# Changing a nanobody against a DUF4258 protein

The target is a DUF4258 domain-containing protein from Candidatus Woykebacteria.

Target sequence: MLNYILREIIFRNHVSDKIDIFKELGWDISFNQIKNTVNNPDLTGKTKQNQPTAITFLNQKHILRVVYEIRNDIIEVITIHISRKGRYGT

Starting nanobody, numbered sequentially along the chain: EVQLVESGGGLVQPGGSLRLSCTTSTSYFSIYDMGWYRQAPGKQRELVASIDSDGSTDYADSMKGRFTISRDNARNTVFLEMNNLTTEDTAVYYCNADPPSSGGEGVTYWGQGTQVTVSS

Computed backbone of the complex, before any changes:
Amino acid sequence: MLNYILREIIFRNHVSDKIDIFKELGWDISFNQIKNTVNNPDLTGKTKQNQPTAITFLNQKHILRVVYEIRNDIIEVITIHISRKGRYGT
Amino acid sequence: EVQLVESGGGLVQPGGSLRLSCTTSTSYFSIYDMGWYRQAPGKQRELVASIDSDGSTDYADSMKGRFTISRDNARNTVFLEMNNLTTEDTAVYYCNADPPSSGGEGVTYWGQGTQVTVSS
Repeated sequence: MLNYILREIIFRNHVSDKIDIFKELGWDISFNQIKNTVNNPDLTGKTKQNQPTAITFLNQKHILRVVYEIRNDIIEVITIHISRKGRYGT
Repeated sequence: EVQLVESGGGLVQPGGSLRLSCTTSTSYFSIYDMGWYRQAPGKQRELVASIDSDGSTDYADSMKGRFTISRDNARNTVFLEMNNLTTEDTAVYYCNADPPSSGGEGVTYWGQGTQVTVSS
């Protein structure tokens, strides 16, 4: 879907708060890694509110899931999750 | 180590309602995925409902419309409201916490369970 698109990606404020908490739990998630997930996901989906999602596998057991929206050719990352595989159809 | 304390189980008549609560010991509750599972005698533990850190819910098909999962991040508590109970809902109900911890490698945390018995 978004392969090779030159869209600007911006982040809602609480995404940085989640990144900090994930670091305390042993995950080194960067903004670039989140951008790469949006641009080149392993899996895609939608939330119940019809927001697009992008998933990348972090290891054998965990995924990074990015919830975003597209407005005026700008991608806004709403939130991120680190979750066990099997959740969200994985 | 995360500790989970369930409450709210008991004996109820068919058509009745119960509200289960599960309080957690972690300061990172707001980013945990939480769930309720149940196990009837002789059966495998099955998912009832789950709720992610942002409040998005998922339900097993047989529970849709009767059960509601919710969370209160300020009180580190997840709830399961069960309505229109039938004898098929009799089981031990378990709270589950699924932390996004890289060190745990598939470890989830379970409460001790609370018995729900639906009988006339």

All structures and effects on binding described here are computed, not measured.

## 1. S53F and G106S

This variant combines S53F in CDR2 with G106S in CDR3 and is predicted to bind much more weakly than the starting design, our first reference. In the reference, binder S53 hydrogen-bonds to target K18, and the backbone of G106 to target R84. Phenylalanine removes a hydroxyl and adds bulk, while serine restricts a flexible backbone. Either could be responsible, and the variant has no reliable modelled pose to help decide.

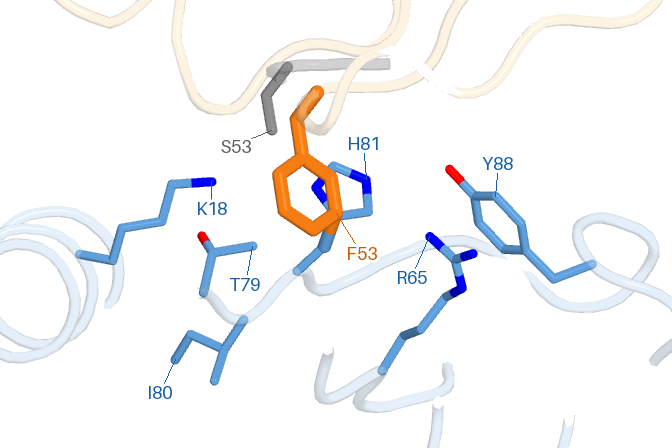
S53F, with the old side chain in gray, the new one in orange, and target residues including K18 and H81 in blue. Here and below, any dashes link polar atoms that lie close in one sampled model; the text counts only contacts that most of the models share.

## 2. E105Q

With E105Q in CDR3, the nanobody is predicted to bind more weakly. Binder E105 only grazes target K61, but opposite charges attract without close contact. Neutral glutamine may forfeit that attraction, although its own position is uncertain.

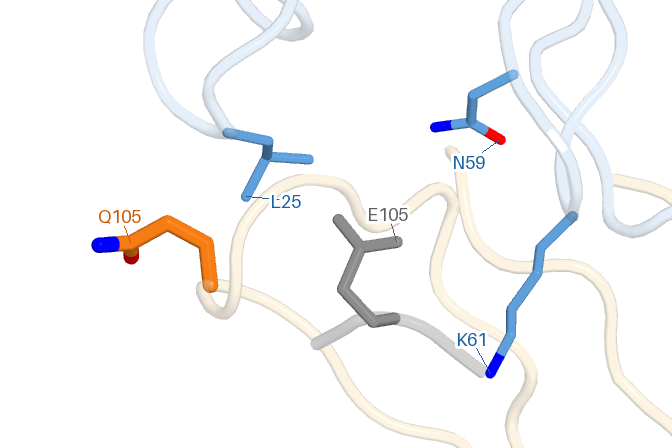
E105Q, overlaid on the reference pose, with target L25, N59 and K61.

## 3. I31L

The CDR1 change I31L weakens predicted binding. Binder I31 rests against I21, F22 and L25, a hydrophobic patch on a target helix. Leucine is just as large but branches farther from the backbone, so shape may matter here. The variant cannot be placed securely enough to check.

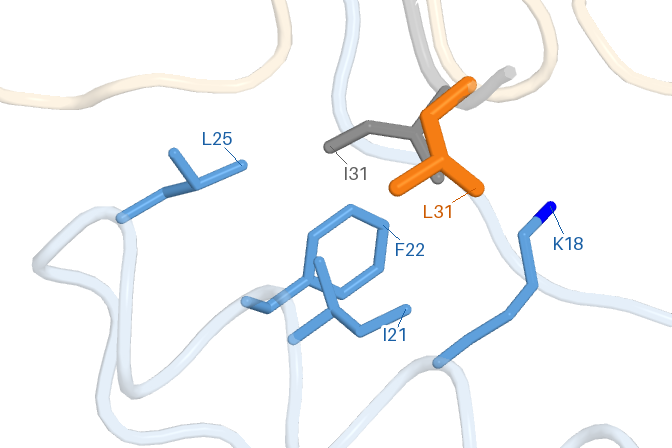
I31L beside target K18, I21, F22 and L25.

## 4. S56P and E105Q

Pairing S56P in CDR2 with E105Q gives a variant predicted to bind far more weakly. Binder S56 and E105 make only marginal contact with target R87 and K61, respectively, and the new contacts are unresolved. Since E105Q alone costs less, proline probably adds to the damage, perhaps by constraining the CDR2 backbone.

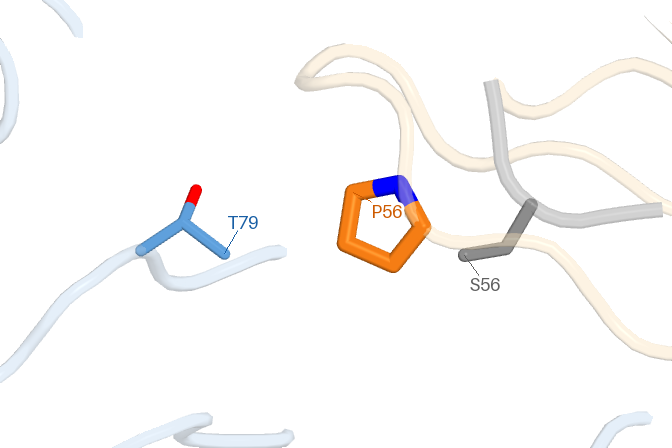
S56P with target T79.

## 5. D54T and D98E

Together, D54T in CDR2 and D98E in CDR3 lead to weaker predicted binding. Binder D54 forms a salt bridge with target K18 and hydrogen-bonds to T79 and H81, while binder D98 pairs with target R84. Threonine removes a charge, and glutamate holds one farther from the backbone. With no dependable pose and neither change tested alone, the cost cannot be assigned.

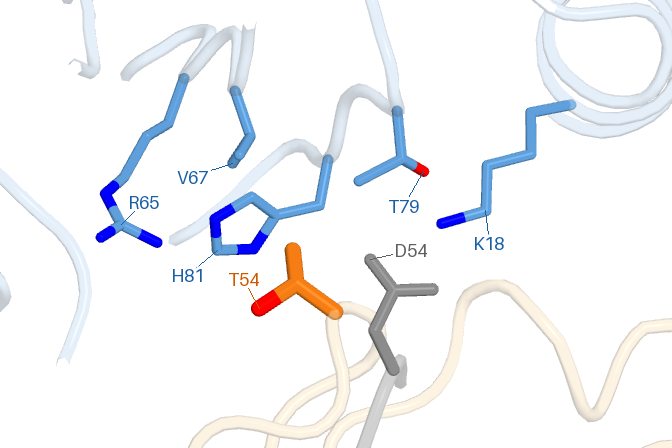
D54T among target K18, R65, V67, T79 and H81.

## 6. Y28F and G106Y

A variant carrying Y28F in CDR1 and G106Y in CDR3 is predicted to bind much more weakly. Binder Y28 lies against target I21 and L25 and hydrogen-bonds to E24, which a phenylalanine side chain cannot do. Tyrosine at 106 might also disturb the backbone bond to target R84, though no clear pose emerges. Both variants that replace G106 fare badly, but each includes another change.

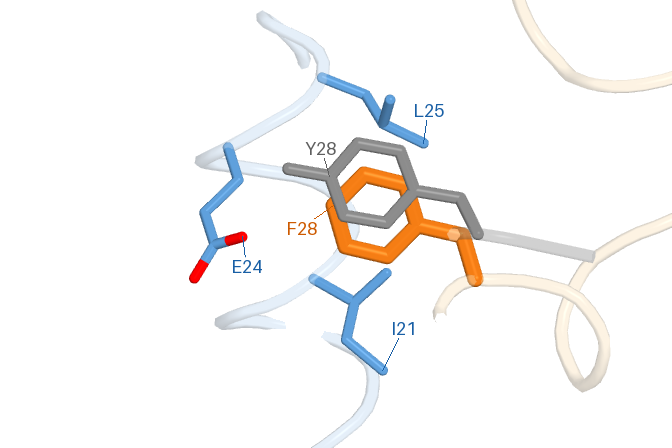
Y28F beside target I21, E24 and L25.

## 7. D33V

Predicted binding is far weaker after D33V in CDR1. Binder D33 hydrogen-bonds to target S83 and forms a salt bridge with R87. Valine's side chain can do neither, which suggests that this spot prefers a polar or acidic partner. Where the valine would sit is unclear.

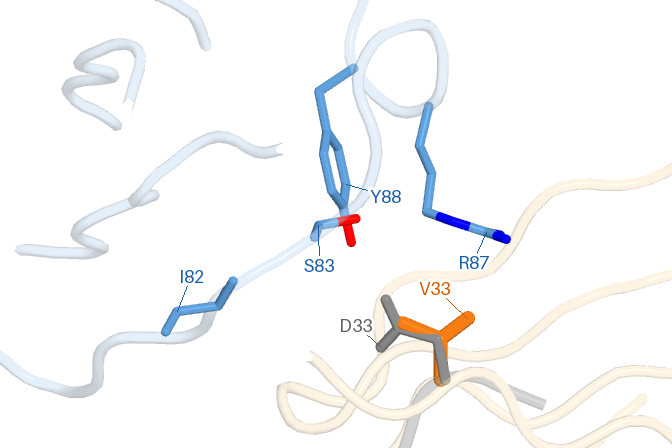
D33V with target I82, S83, R87 and Y88.

## 8. I31W

The I31W variant is predicted to bind more weakly. It puts a large ring system where isoleucine meets target I21, F22 and L25, and yields no trustworthy pose. Taken with I31L, this suggests that hydrophobicity alone does not satisfy the patch.

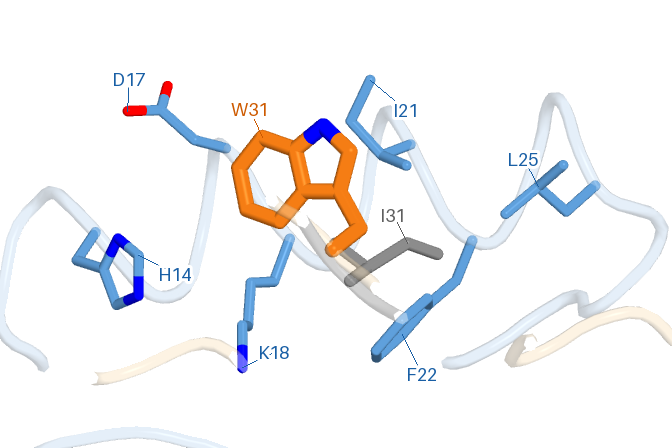
I31W with target residues including K18, I21, F22 and L25.

## 9. P100S

In CDR3, P100S makes predicted binding much weaker. Binder P100 nestles against target F22, L25 and I82, and its backbone hydrogen-bonds to W27. Small, polar serine probably covers these hydrophobic residues poorly, although its contacts cannot be established.

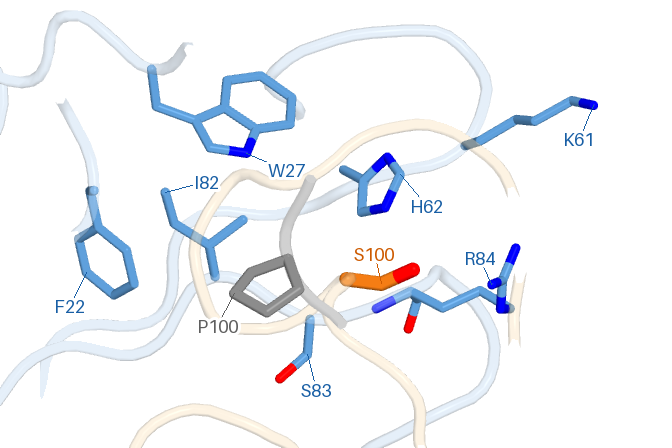
P100S, overlaid on the reference pose, with target residues including F22, W27 and I82.

## 10. P100R

At the same position, P100R is also predicted to bind much more weakly. Arginine would bring a positive charge to proline's nonpolar surroundings, close to target K61 and R84. Crowding or repulsion is plausible, but again there is no reliable pose. The starting design remains the reference.

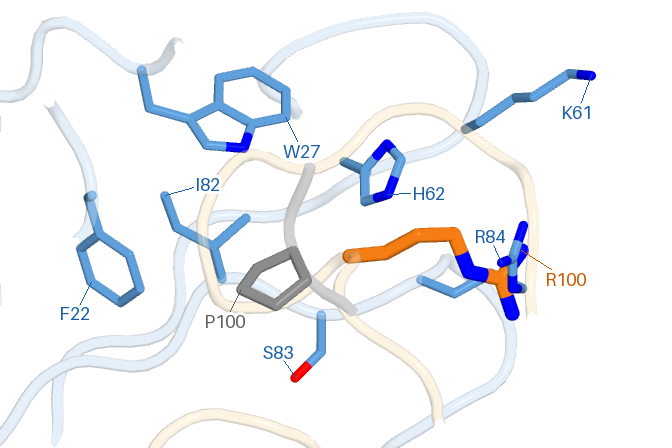
P100R, overlaid on the reference pose, with target residues including F22, K61, I82 and R84.

## 11. S50T

With S50T in CDR2, the nanobody is predicted to bind about as tightly as before. Binder S50 hydrogen-bonds to target R87, whereas threonine, with its extra methyl group, leans against it. The exchange appears roughly even, and S50 stays.

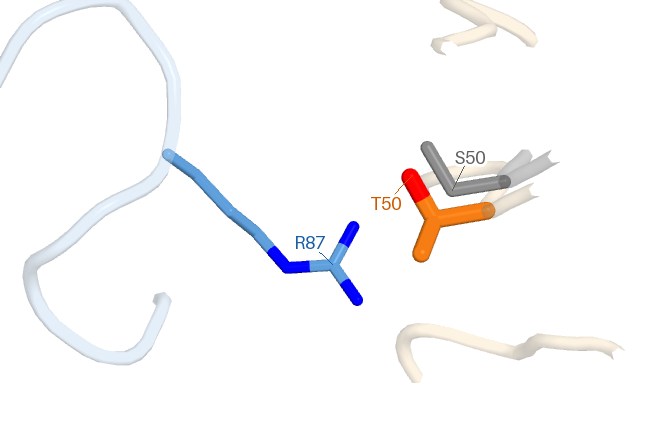
S50T beside target R87.

## 12. S30E and I31V

Combining S30E and I31V in CDR1 gives a variant predicted to bind more tightly, and it becomes the reference. Binder S30 has no consistent partner, but E30 reaches target I21. Binder V31 keeps isoleucine's contacts with target I21 and F22 and touches K18 in place of L25. In CDR2, S53 switches its hydrogen bond from target K18 to H81, and D54 loses contact with target T79.

Valine, like isoleucine, branches next to the backbone, a compact shape that may suit this helix better than leucine or tryptophan. The gain could still come from either change or from both.

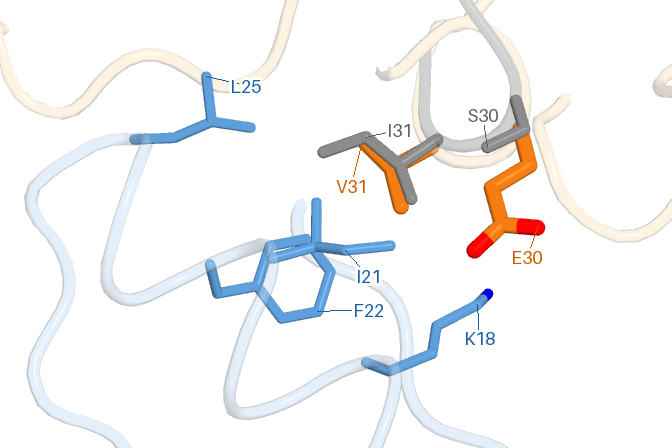
S30E and I31V with target K18, I21, F22 and L25.

## 13. D54Y

The CDR2 change D54Y tightens predicted binding and is carried forward. In the reference, binder D54 now forms salt bridges with target K18 and R65. Tyrosine instead lies across T47, V67, T79 and H81 on the target's strands. Hydrogen bonds from binder S53 to target H81 and from binder T57 to target K48 also disappear.

Covering this surface with an aromatic ring seems to outweigh the lost polar contacts. A salt bridge can be worth less than it looks, because both charges must shed water to form it.

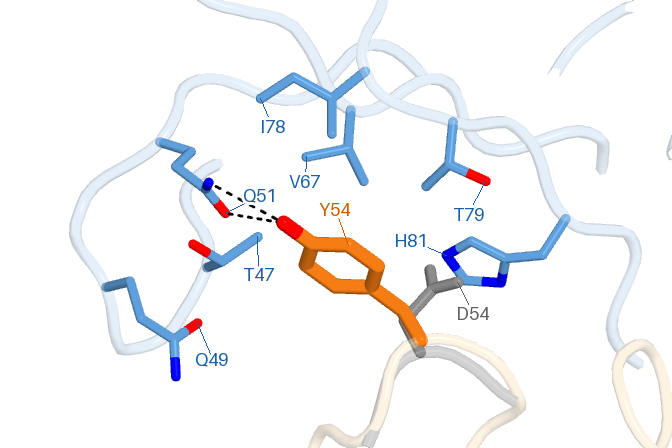
D54Y with target residues including T47, V67, T79 and H81.

## 14. P100L

With P100L in CDR3, the nanobody is predicted to bind more tightly, making this the new reference. The backbone hydrogen bond to target W27 survives. Proline's contacts with target L25 and I82 give way to leucine resting against R84, whose side chain has a hydrocarbon stretch beneath its charged tip.

Given the serine and arginine results, the position appears to need a nonpolar side chain more than it needs proline's rigidity. The contacts alone do not explain why leucine surpasses proline.

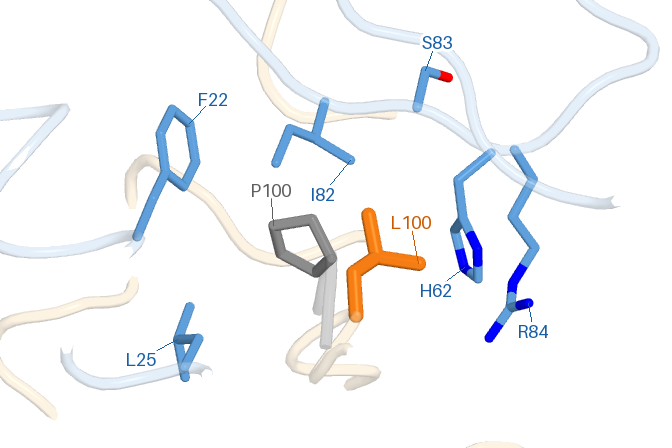
P100L with target residues including F22, L25, I82 and R84.

## 15. S102A

The CDR3 change S102A leaves predicted binding essentially unchanged. Alanine loses serine's hydrogen bond to the backbone of target G26, but keeps the main-chain bond with L25 and the fit against G26 and W27. The hydroxyl therefore seems to contribute little. The reference retains S102.

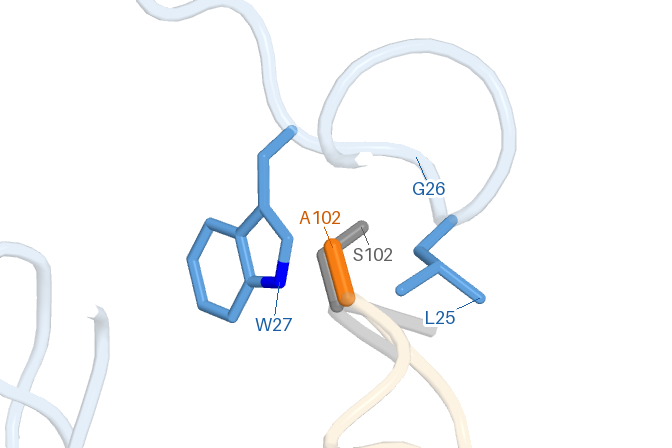
S102A beside target L25, G26 and W27.

## 16. Y54D

Restoring aspartate through Y54D gives a variant predicted to bind much more weakly, so Y54 stays. Aspartate regains the salt bridge with target K18 but gives up the ring's contacts with T47, V67, T79 and H81. Nearby, binder D52 loses its hydrogen bond to target S83 and its contact with R87, and binder S56 loses a hydrogen bond to R87. A new contact between binder Y28 and target L25 does not compensate. These wider losses suggest that tyrosine also helps position CDR2.

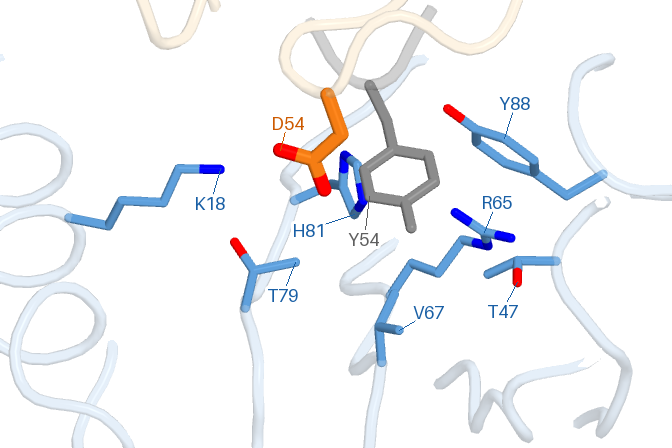
Y54D with target residues including K18, T47, V67, T79 and H81.

## The final design and what the target favors

The best design carries S30E, I31V, D54Y and P100L. It is predicted to bind much more tightly than the start, and its interface is modelled with confidence.

Final sequence: EVQLVESGGGLVQPGGSLRLSCTTSTSYFEVYDMGWYRQAPGKQRELVASIDSYGSTDYADSMKGRFTISRDNARNTVFLEMNNLTTEDTAVYYCNADPLSSGGEGVTYWGQGTQVTVSS

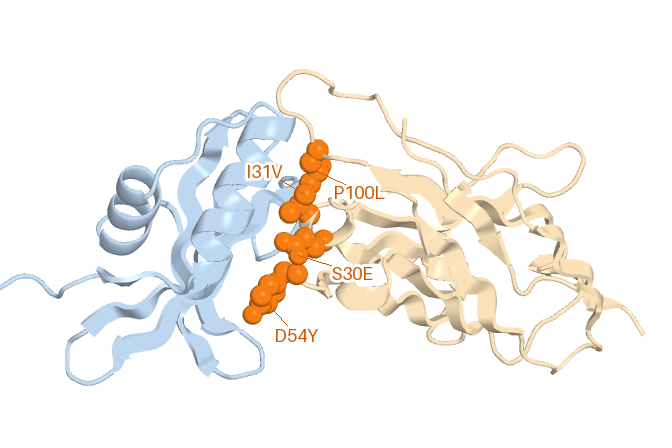
The final complex, with the target in pale blue, the binder in pale orange, and side chains that differ from the start as orange spheres.

The predictions favor an aromatic ring at binder position 54, covering target T47, V67, T79 and H81, and a nonpolar side chain at binder position 100, where leucine meets target R84. Single changes support both preferences. Along the target helix, binder Y28 rests against I21 and E24, while position 31 seems to need a compact, branched side chain facing I21 and F22. Valine's benefit there is never separated from that of E30.

Polar contacts complete the modelled interface. Binder S50, D52 and S56 supply hydrogen bonds around target S83, R87 and Y88, and the acidic binder residues D98 and E105 pair with target R84 and K61, respectively. At binder position 102, either serine or alanine preserves the backbone bond to target L25.

The predictions argue against leucine or tryptophan at binder position 31, serine or arginine at 100, glutamine at 105, and a return to aspartate at 54. Valine at 33 is also costly in the starting design, although D33 is not among the final contacts. Proline at 56 and replacements for G106 deserve caution, on the less direct evidence of paired changes.